# Nanobody recognition of a LysR family substrate-binding protein

The target is the LysR family transcriptional regulator substrate-binding protein from Psychrobacillus soli: MGGIVNKRHQIEDTSVNLQSLIASGQLEVGLMSMPITNIRLEKETILEEDILLAIPTNHWLASYEEVNLKDCKDEPFIFIKEGNHFRKNTYDLCVQFGFEPKIVFDSININTCQSLVTAGVGISFVPRMVVNEFTISDKPMYLPIKAENINPKREIVMAYKNNRYLSKAARSFINTMKELYY

The starting nanobody, numbered sequentially along its chain like the target, is: QVQLVESGGGLVQAGGSLRLSCAVSGRNLSTAIVGWFRQAPGKEREFVATISWSKGKTLYADSVKGRFTISRDTAKNMVFLQMNSLKIEDTALYYCAVSKLVAGPDGDGYLIELYWGQGTQVTVSS

In silico complex, binder last:
Amino acid sequence: MGGIVNKRHQIEDTSVNLQSLIASGQLEVGLMSMPITNIRLEKETILEEDILLAIPTNHWLASYEEVNLKDCKDEPFIFIKEGNHFRKNTYDLCVQFGFEPKIVFDSININTCQSLVTAGVGISFVPRMVVNEFTISDKPMYLPIKAENINPKREIVMAYKNNRYLSKAARSFINTMKELYY
Amino acid sequence: QVQLVESGGGLVQAGGSLRLSCAVSGRNLSTAIVGWFRQAPGKEREFVATISWSKGKTLYADSVKGRFTISRDTAKNMVFLQMNSLKIEDTALYYCAVSKLVAGPDGDGYLIELYWGQGTQVTVSS
């Protein structure tokens, strides 16, 4: 069966590495957040994904249904390490809301970040689709971010080198994803 | 890992009906899109219908709209294709398939996993 399955350890690397693997032909296609910096890649938008705030369950925000991110300017933040789009997207989101976050810890692993939130070390950003994959136990509380004039979402794209080599079945699934999520 | 088992194929006269079933085994289907594809002899595999697992949103190929209905039962992990008003040109091997998006550990990208069943034959006679 022709597939578009990527190796899991390759996703654990930076988005820059994924772009390089696609451009060299080692991967047929990948999904990643914007931006795409390699000019040899083509891209198609698959979905816009909410970015949520993860908080300890005993946090003062726990009584709210959503968060105004500027109210978090003095909070200790836990971030993903530099070198990927999520770090850039979420850091830039704080700047758009008028502050630079006070980063007290960073990690390459989002599960580590979530565990530190549960332990009360700080608050963190998390993509909605990652939340959908977690088991129920030991979860932080998750809050939507109030949009105001700023869109707290990220664009997820399918990135590929010239797609004439994608199987017709793979193309049908990708087109279906676009229709169902776009 | 996901496994898919199709059933319900068979021989039917033109104008008749069949219901295909797909048993989906696996975990974390929240991002899954489950679909039916078909392959007639000497032709490439083509899209028939899909359904998003969590939201139940459907999409159909133009050639089957109004005649085929895809549905799912999330409690029983089943997907169905109700095929009505069957035509000779619907004769094909029908495959159930699942596409999953699996988040990477750094939150930046998603792995696409694609799984296929072995297929169930549908033959429409005049």
């Amino acid at each position: 069966m022709g597939g578009i399955v990527n190796k899991r350890h390759q996703i654990e690397d930076t988005s820059v590495n994924l772009q390089s693997l696609i451009a060299s032909g080692q991967l047929e296609v990948g999904l990643m957040s914007m931006p795409i910096t390699n000019i040899r890649l083509e891209k198609e938008t698959i979905l816009e994904e909410d970015i949520l705030l993860a908080i300890p369950t005993n946090h003062w925000l726990a009584s709210y249904e959503e968060v105004n991110l500027k109210d978090c300017k003095d909070e200790p933040f836990i971030f993903i390490k530099e070198g990927n789009h999520f770090r850039k997207n979420t850091y830039d989101l704080c700047v758009q809301f008028g502050f630079e976050p006070k980063i007290v810890f960073d990690s390459i692993n989002i599960n580590t970040c979530q565990s530190l939130v549960t332990a009360g070390v700080g608050i963190s950003f998390v993509p909605r689709m990652v939340v959908n994959e977690f088991t129920i136990s030991d979860k932080p509380m998750y809050l939507p971010i109030k949009a105001e004039n700023i869109n707290p979402k990220r664009e997820i794209v399918m990135a590929y080198k010239n797609n004439r080599y994608l199987s017709k079945a793979a193309r049908s699934f990708i087109n279906t994803m676009k229709e169902l999520y776009y | 890992q996901v496994q898919l088992v199709e059933s319900g194929g068979g021989l039917v006269q033109a104008g008749g009906s069949l219901r295909l079933s797909c048993a989906v085994s696996g975990r974390n289907l929240s991002t899954a899109i489950v679909g039916w594809f078909r392959q007639a002899p000497g032709k490439e595999r083509e899209f028939v219908a899909t359904i998003s697992w969590s939201k139940g949103k459907t999409l159909y190929a133009d050639s089957v709209k109004g005649r085929f209905t895809i549905s799912r039962d999330t409690a029983k992990n089943m997907v169905f294709l109700q095929m009505n008003s069957l035509k000779i040109e619907d004769t094909a091997l029908y495959y159930c398939a699942v596409s999953k998006l699996v988040a990477g550990p750094d939150g930046d990208g998603y792995l696409i996993e694609l799984y296929w069943g072995q297929g169930t034959q549908v033959t429409v006679s005049s």

All structures here are predictions, and every effect comes from comparing modelled interfaces, not from measurement.

1. Asp106Ser + Asp108Ser + Leu111Lys, all in CDR3, is predicted to impair binding severely. In the starting design, Asp108 hydrogen-bonds to target Ser15 and Ser33 and to the backbone of His85 and Phe86. Leu111 rests on target Val5 and Ile11, while Asp106 only grazes the surface. The variant cannot be placed on the target with confidence. Loss of the Asp108 network is a plausible cause, but the three mutations are not separated. The starting sequence remains the working design.

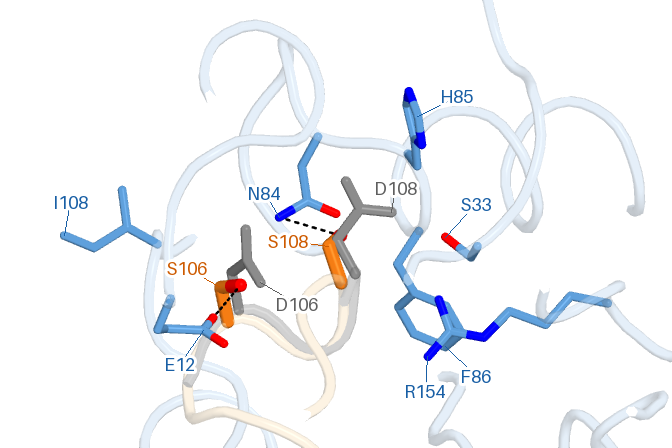
Asp108Ser and Asp106Ser near target Ser33, His85 and Phe86, with old side chains gray, new ones orange and target residues blue. Here and below, any dashes link polar atoms that lie close in one sampled model; the text follows the consensus of the predictions, so the two can differ.

2. Ile112Tyr leaves predicted binding essentially unchanged. In CDR3, Ile112 lies against target Ile4, Leu31 and Met177. Tyrosine keeps Met177 and exchanges the other two for Val29 and Ile174, while binder Thr31 and Ile33 lose their contacts with target Tyr181. One set of nonpolar partners seems to serve about as well as another, and the mutation is not kept.

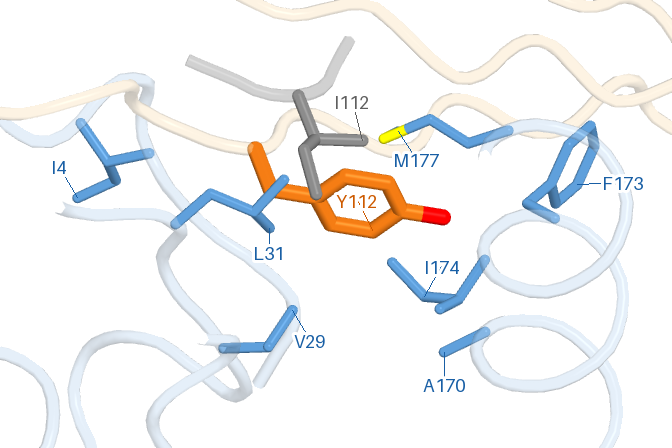
Ile112Tyr among target Ile4, Val29, Leu31, Ile174 and Met177.

3. Ala103Leu is computed to be unfavorable. This CDR3 alanine touches target Val130 and makes a backbone hydrogen bond to Glu133. Leucine extends to target Ile110 and Pro127 as well, but the hydrogen bond disappears, as does the packing of framework Glu44 on target Lys168. The added nonpolar contact apparently fails to repay these losses, so alanine stays.

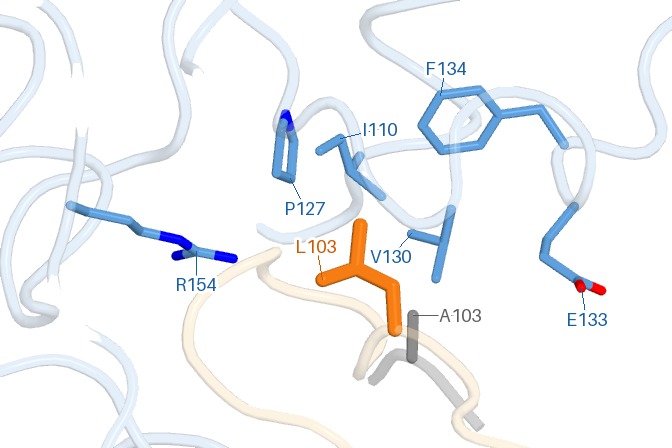
Ala103Leu beside target Ile110, Pro127, Val130 and Glu133.

4. Ile33Arg, in CDR1, is predicted to impair binding. Isoleucine sits against target Met177, Leu180 and Tyr181. Arginine gives up Met177 and hydrogen-bonds to the backbone of Leu180. The nanobody shifts, and its Phe37 and Thr50 lose their packing on target Phe173 and Thr176. In this setting, the long charged side chain may be accommodated at the expense of the fit against that helix. It is not retained.

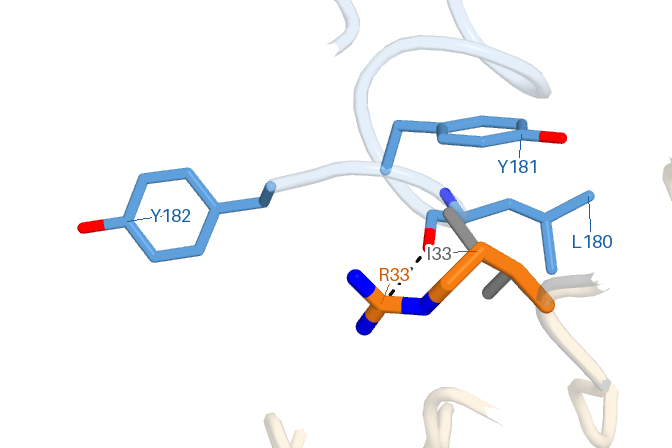
Ile33Arg near target Leu180 and Tyr181, with the old binder laid onto the new pose.

5. Ile33Arg + Ser99Leu + Leu101Trp is predicted to improve binding. Arg33 now lies against target Phe173 and Leu180 and hydrogen-bonds to Thr176. In CDR3, Ser99 touches only target Phe173, whereas leucine also reaches Ile174 and Met177. Trp101 keeps target Met129 and Met177 but leaves Leu31. Since arginine alone is unfavorable, the gain probably depends on one or both larger nonpolar residues, whose shares are unresolved. All three enter the working design.

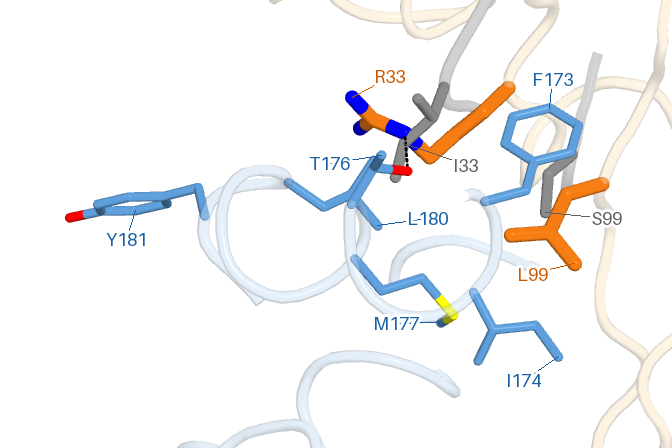
Ile33Arg and Ser99Leu with target Phe173, Ile174, Thr176, Met177 and Leu180.

6. Val34Thr + Leu59Asn + Pro105Gly is computed to be unfavorable. CDR1 position 34 is barely in contact with either side chain. In CDR2, Leu59 packs against target Thr176 and Glu179, which asparagine leaves for Tyr182. Gly105 preserves the proline's backbone hydrogen bond with target Ile110. The pose moves, taking framework Phe37 off target Ala169 and Phe173. Poorer helix packing or a more flexible CDR3 could be responsible, and the set is discarded.

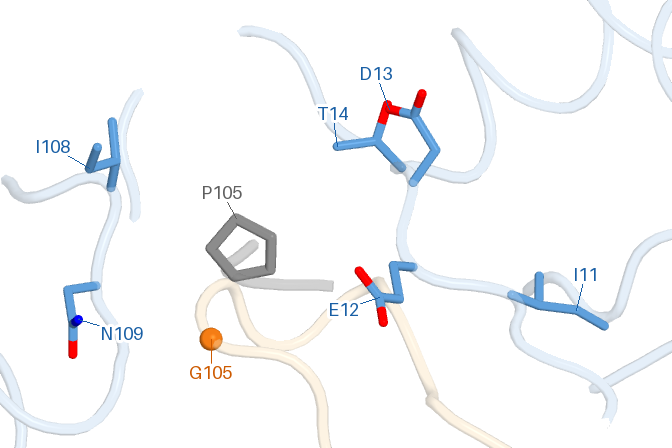
Pro105Gly near target Glu12, Asp13, Ile108 and Asn109.

7. With Gly104Leu, binding is predicted to improve. The CDR3 glycine has no lasting contact with the target, whereas leucine settles against target Ser15 and Leu18. Nearby, binder Pro105 gains contact with target Asn109 and binder Asp106 hydrogen-bonds to Ser15, although binder Leu111 leaves target Leu27. The leucine probably covers unused surface and may steady the neighboring loop. It joins the working design.

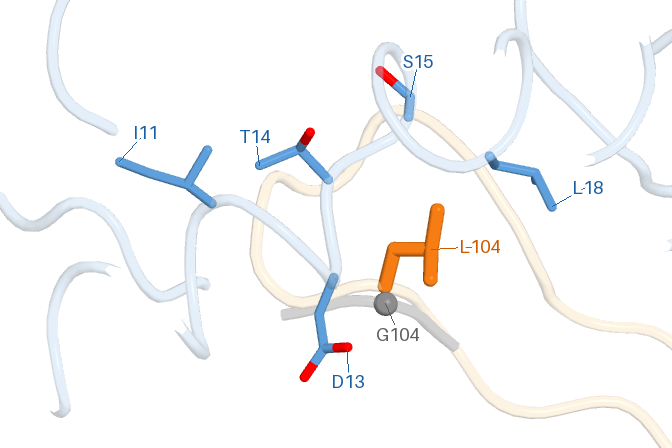
Gly104Leu beside target Thr14, Ser15 and Leu18.

8. Val34Ile + Gly35Ser + Tyr110Ser is computed to be strongly unfavorable. In CDR1, Ile34 makes no steady contact and Ser35 adds packing on target Phe173. In CDR3, Tyr110 lies against target Leu31, Glu49, Met129 and Val130 and hydrogen-bonds to Glu49 and Arg154. Serine retains only the packing and backbone hydrogen bond with Leu31. Removing a ring that both fills the site and delivers a hydroxyl to charged partners is the likeliest cause, though it is not tested alone. None of the three is kept.

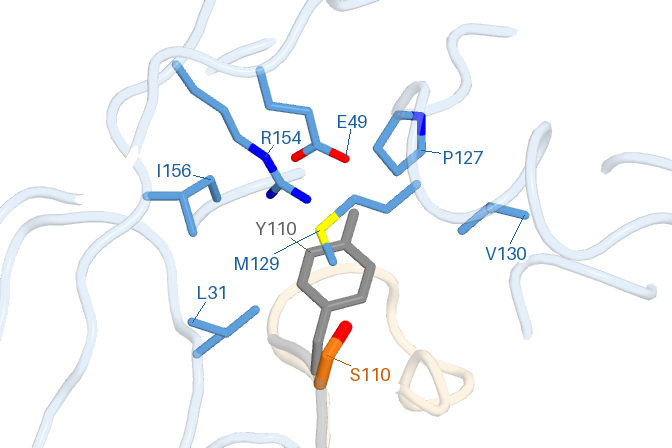
Tyr110Ser among target Leu31, Glu49, Met129, Val130 and Arg154.

9. Ala103Leu, now on the updated working design, has no appreciable effect on predicted binding. Leucine again trades the backbone hydrogen bond to target Glu133 for packing on Ile110, Pro127 and Val130. Binder Asp108 and Tyr110 also lose their polar links to target Arg154. The contacts do not show why the earlier penalty is absent, but extra bulk helps in neither background, and alanine remains.

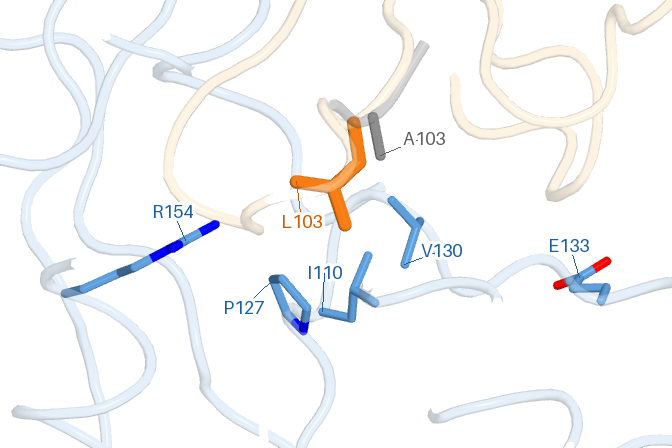
Ala103Leu with target Ile110, Pro127, Val130, Glu133 and Arg154.

10. Arg33Ile + Leu99Ser + Gly107Val, which restores two starting residues and enlarges a CDR3 glycine, is predicted to impair binding. Ile33 packs on the target helix without arginine's hydrogen bond to Thr176, and Ser99 loses target Ile174 and Met177. Val107 keeps the backbone hydrogen bond to target Arg154 and adds Phe86, Ile110, Pro127 and Val130. The reversions may outweigh that packing, or valine may crowd the loop. The working design stands.

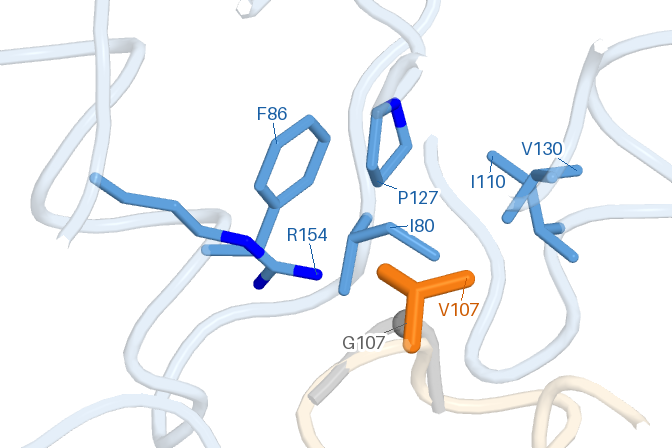
Gly107Val among target Phe86, Ile110, Pro127, Val130 and Arg154.

11. Ile112Val is computed to be roughly neutral. Isoleucine here contacts target Leu31 and Ile174, while the shorter valine lies along the strand at Val29, Gly30 and Leu31. Together with the tyrosine variant, this suggests a nonpolar patch with little preference for side-chain size. Isoleucine is retained.

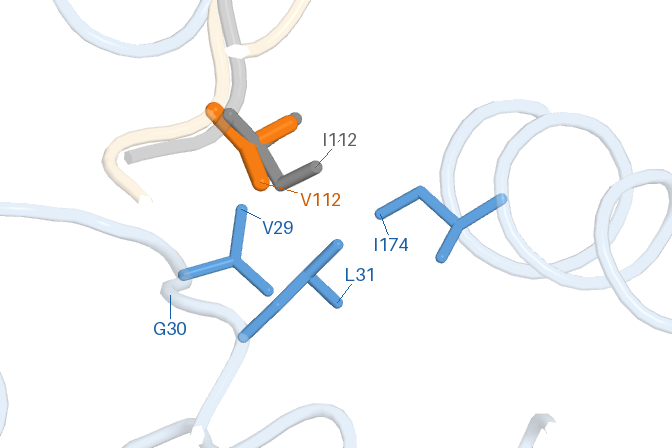
Ile112Val beside target Val29, Gly30, Leu31 and Ile174.

12. Asn28Lys makes little difference to predicted binding. The CDR1 asparagine has no stable partner, and lysine merely brushes target Thr135, forming no salt bridge with nearby Glu133. A charge at the rim probably contributes little while it remains unpaired. The mutation is not carried forward.

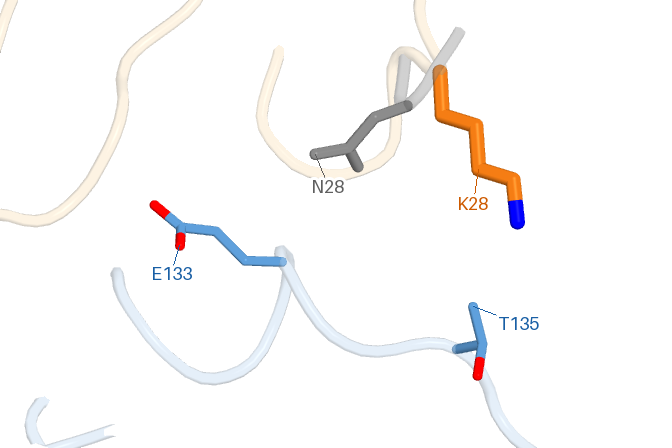
Asn28Lys near target Glu133 and Thr135.

13. Leu99Ile is predicted to impair binding. Leucine contacts target Phe173, Ile174 and Met177, and isoleucine holds only the first two. Binder Thr50 also moves from target Thr176 to Phe173. The isomers are similarly hydrophobic, so the difference is probably one of shape, with branching next to the backbone fitting this helix face less well. Leucine stays.

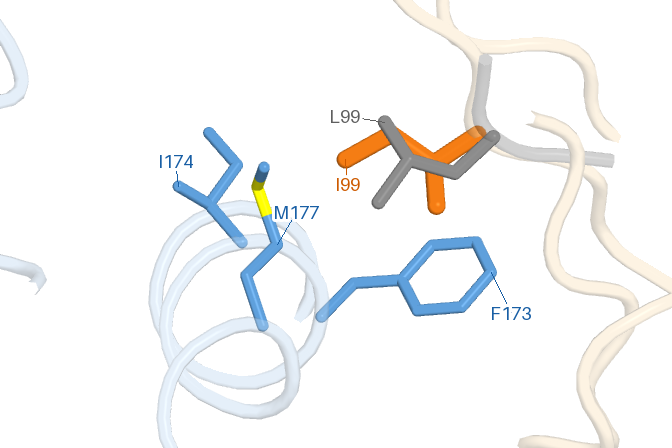
Leu99Ile against target Phe173, Ile174 and Met177.

14. Ala97Pro, at the base of CDR3, is computed to be favorable. Both residues pack against target Phe173, and binder Arg33 loses its hydrogen bond to target Thr176, so the contacts offer no clear explanation. Proline restricts the backbone and may help hold the loop in its bound shape. It becomes part of the working design.

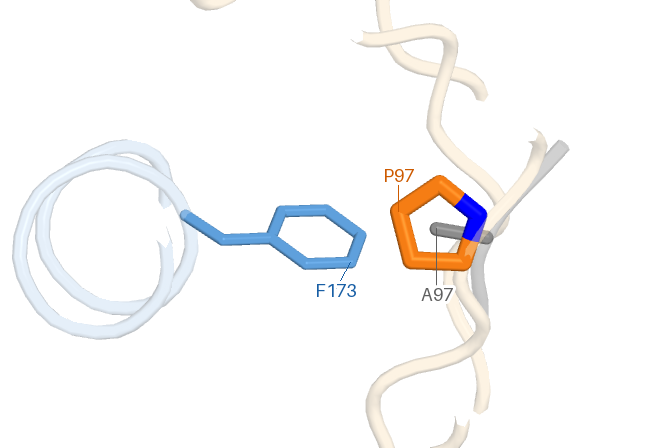
Ala97Pro next to target Phe173.

15. Leu99Lys is predicted to impair binding greatly. Lysine keeps leucine's contacts with target Phe173 and Ile174, reaches Met177, and hydrogen-bonds to Thr176 and the Phe173 backbone. Elsewhere, framework Glu44 loses its salt bridge with target Lys168. The new hydrogen bonds probably cannot pay for placing a charge in largely nonpolar surroundings without an acidic partner. The variant is set aside.

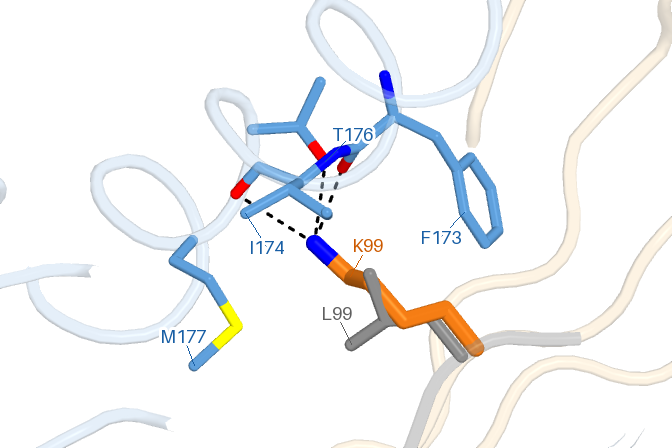
Leu99Lys with target Phe173, Ile174, Thr176 and Met177.

16. For Leu99Pro, the computed effect is strongly unfavorable. Proline leaves target Phe173 and Ile174 for Met177 and Tyr181 as the nanobody shifts. Binder Arg33 also comes off Phe173, and binder Ser30 and Thr31 move from target Glu133 to Asn132 and Arg128. Proline probably lacks leucine's reach and may distort the backbone, so its benefit at position 97 does not extend to this site. Leu99 is kept.

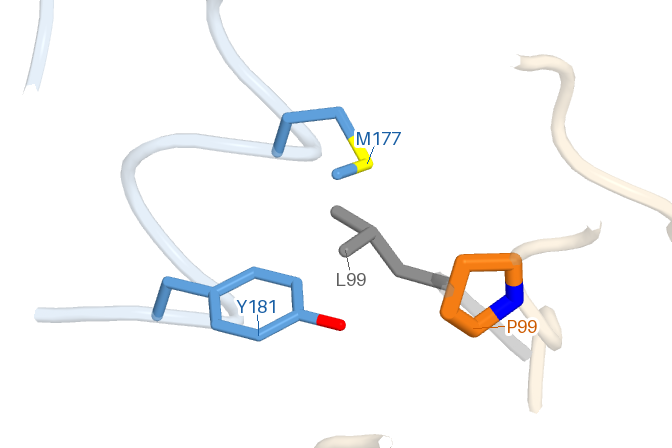
Leu99Pro near target Met177 and Tyr181, with the old binder laid onto the new pose.

17. Asp108Phe is predicted to impair binding. Aspartate packs against target Asn84 and His85, hydrogen-bonds to the backbone of His85 and Phe86, and forms a salt bridge with Arg154. Phenylalanine keeps the backbone hydrogen bonds to target Ser33 but turns toward Ser15, Leu18 and Met32, and binder Leu104 loses contact with Ser15. The ring apparently cannot replace a carboxylate with so many polar partners, and aspartate stays.

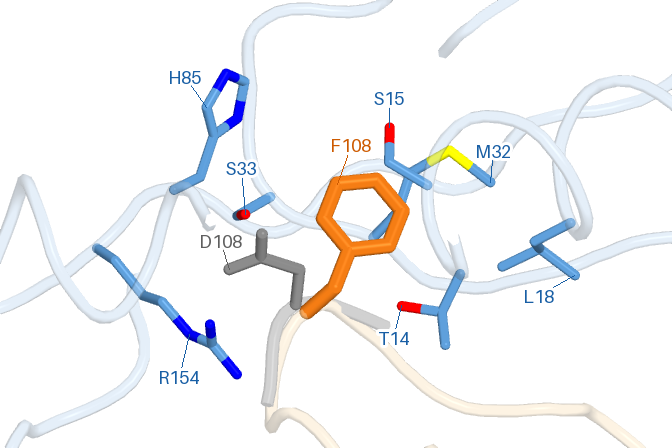
Asp108Phe among target Ser15, Leu18, Met32, Ser33, His85 and Arg154.

The best design overall is variant 14, which carries Ile33Arg + Ala97Pro + Ser99Leu + Leu101Trp + Gly104Leu. It has a confidently modelled interface and is predicted to bind far better than the starting nanobody.

Its sequence is: QVQLVESGGGLVQAGGSLRLSCAVSGRNLSTARVGWFRQAPGKEREFVATISWSKGKTLYADSVKGRFTISRDTAKNMVFLQMNSLKIEDTALYYCPVLKWVALPDGDGYLIELYWGQGTQVTVSS

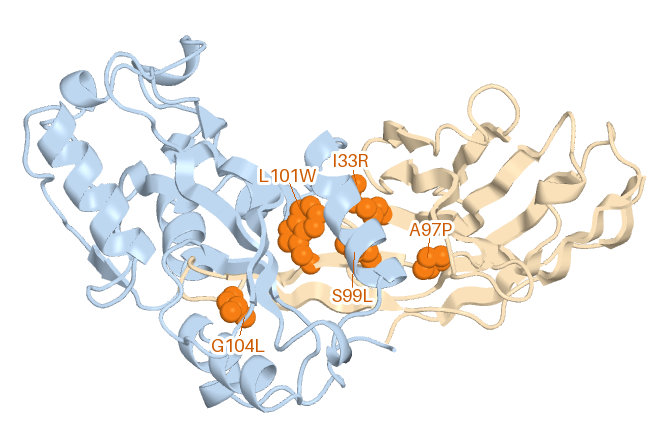
The final complex, with the target pale blue, the binder pale orange and side chains that differ from the start as orange spheres.

The predictions favor a binder that combines nonpolar packing on the target helix around Phe173, Ile174 and Met177 with a CDR3 anchored by polar contacts. On the helix, leucine is preferred at binder position 99 and proline at 97, alongside framework Phe37, while Glu44 pairs with target Lys168. Arg33 and Trp101 are supported only in combination with Leu99. A leucine at binder position 104 suits the surface at target Ser15 and Leu18.

For the anchor, the models favor aspartate at binder position 108, facing target Arg154 and the His85 and Phe86 backbone. They also appear to favor tyrosine at 110, spanning target Leu31, Glu49 and Arg154, although it is replaced only together with other residues. Binder position 112 accepts valine, isoleucine or tyrosine, and nothing is gained from leucine at 103 or lysine at 28. The changes to avoid are charge, proline or branching near the backbone at position 99, and loss of the polar side-chain contacts at 108 and 110, even where a replacement brings new contacts of its own.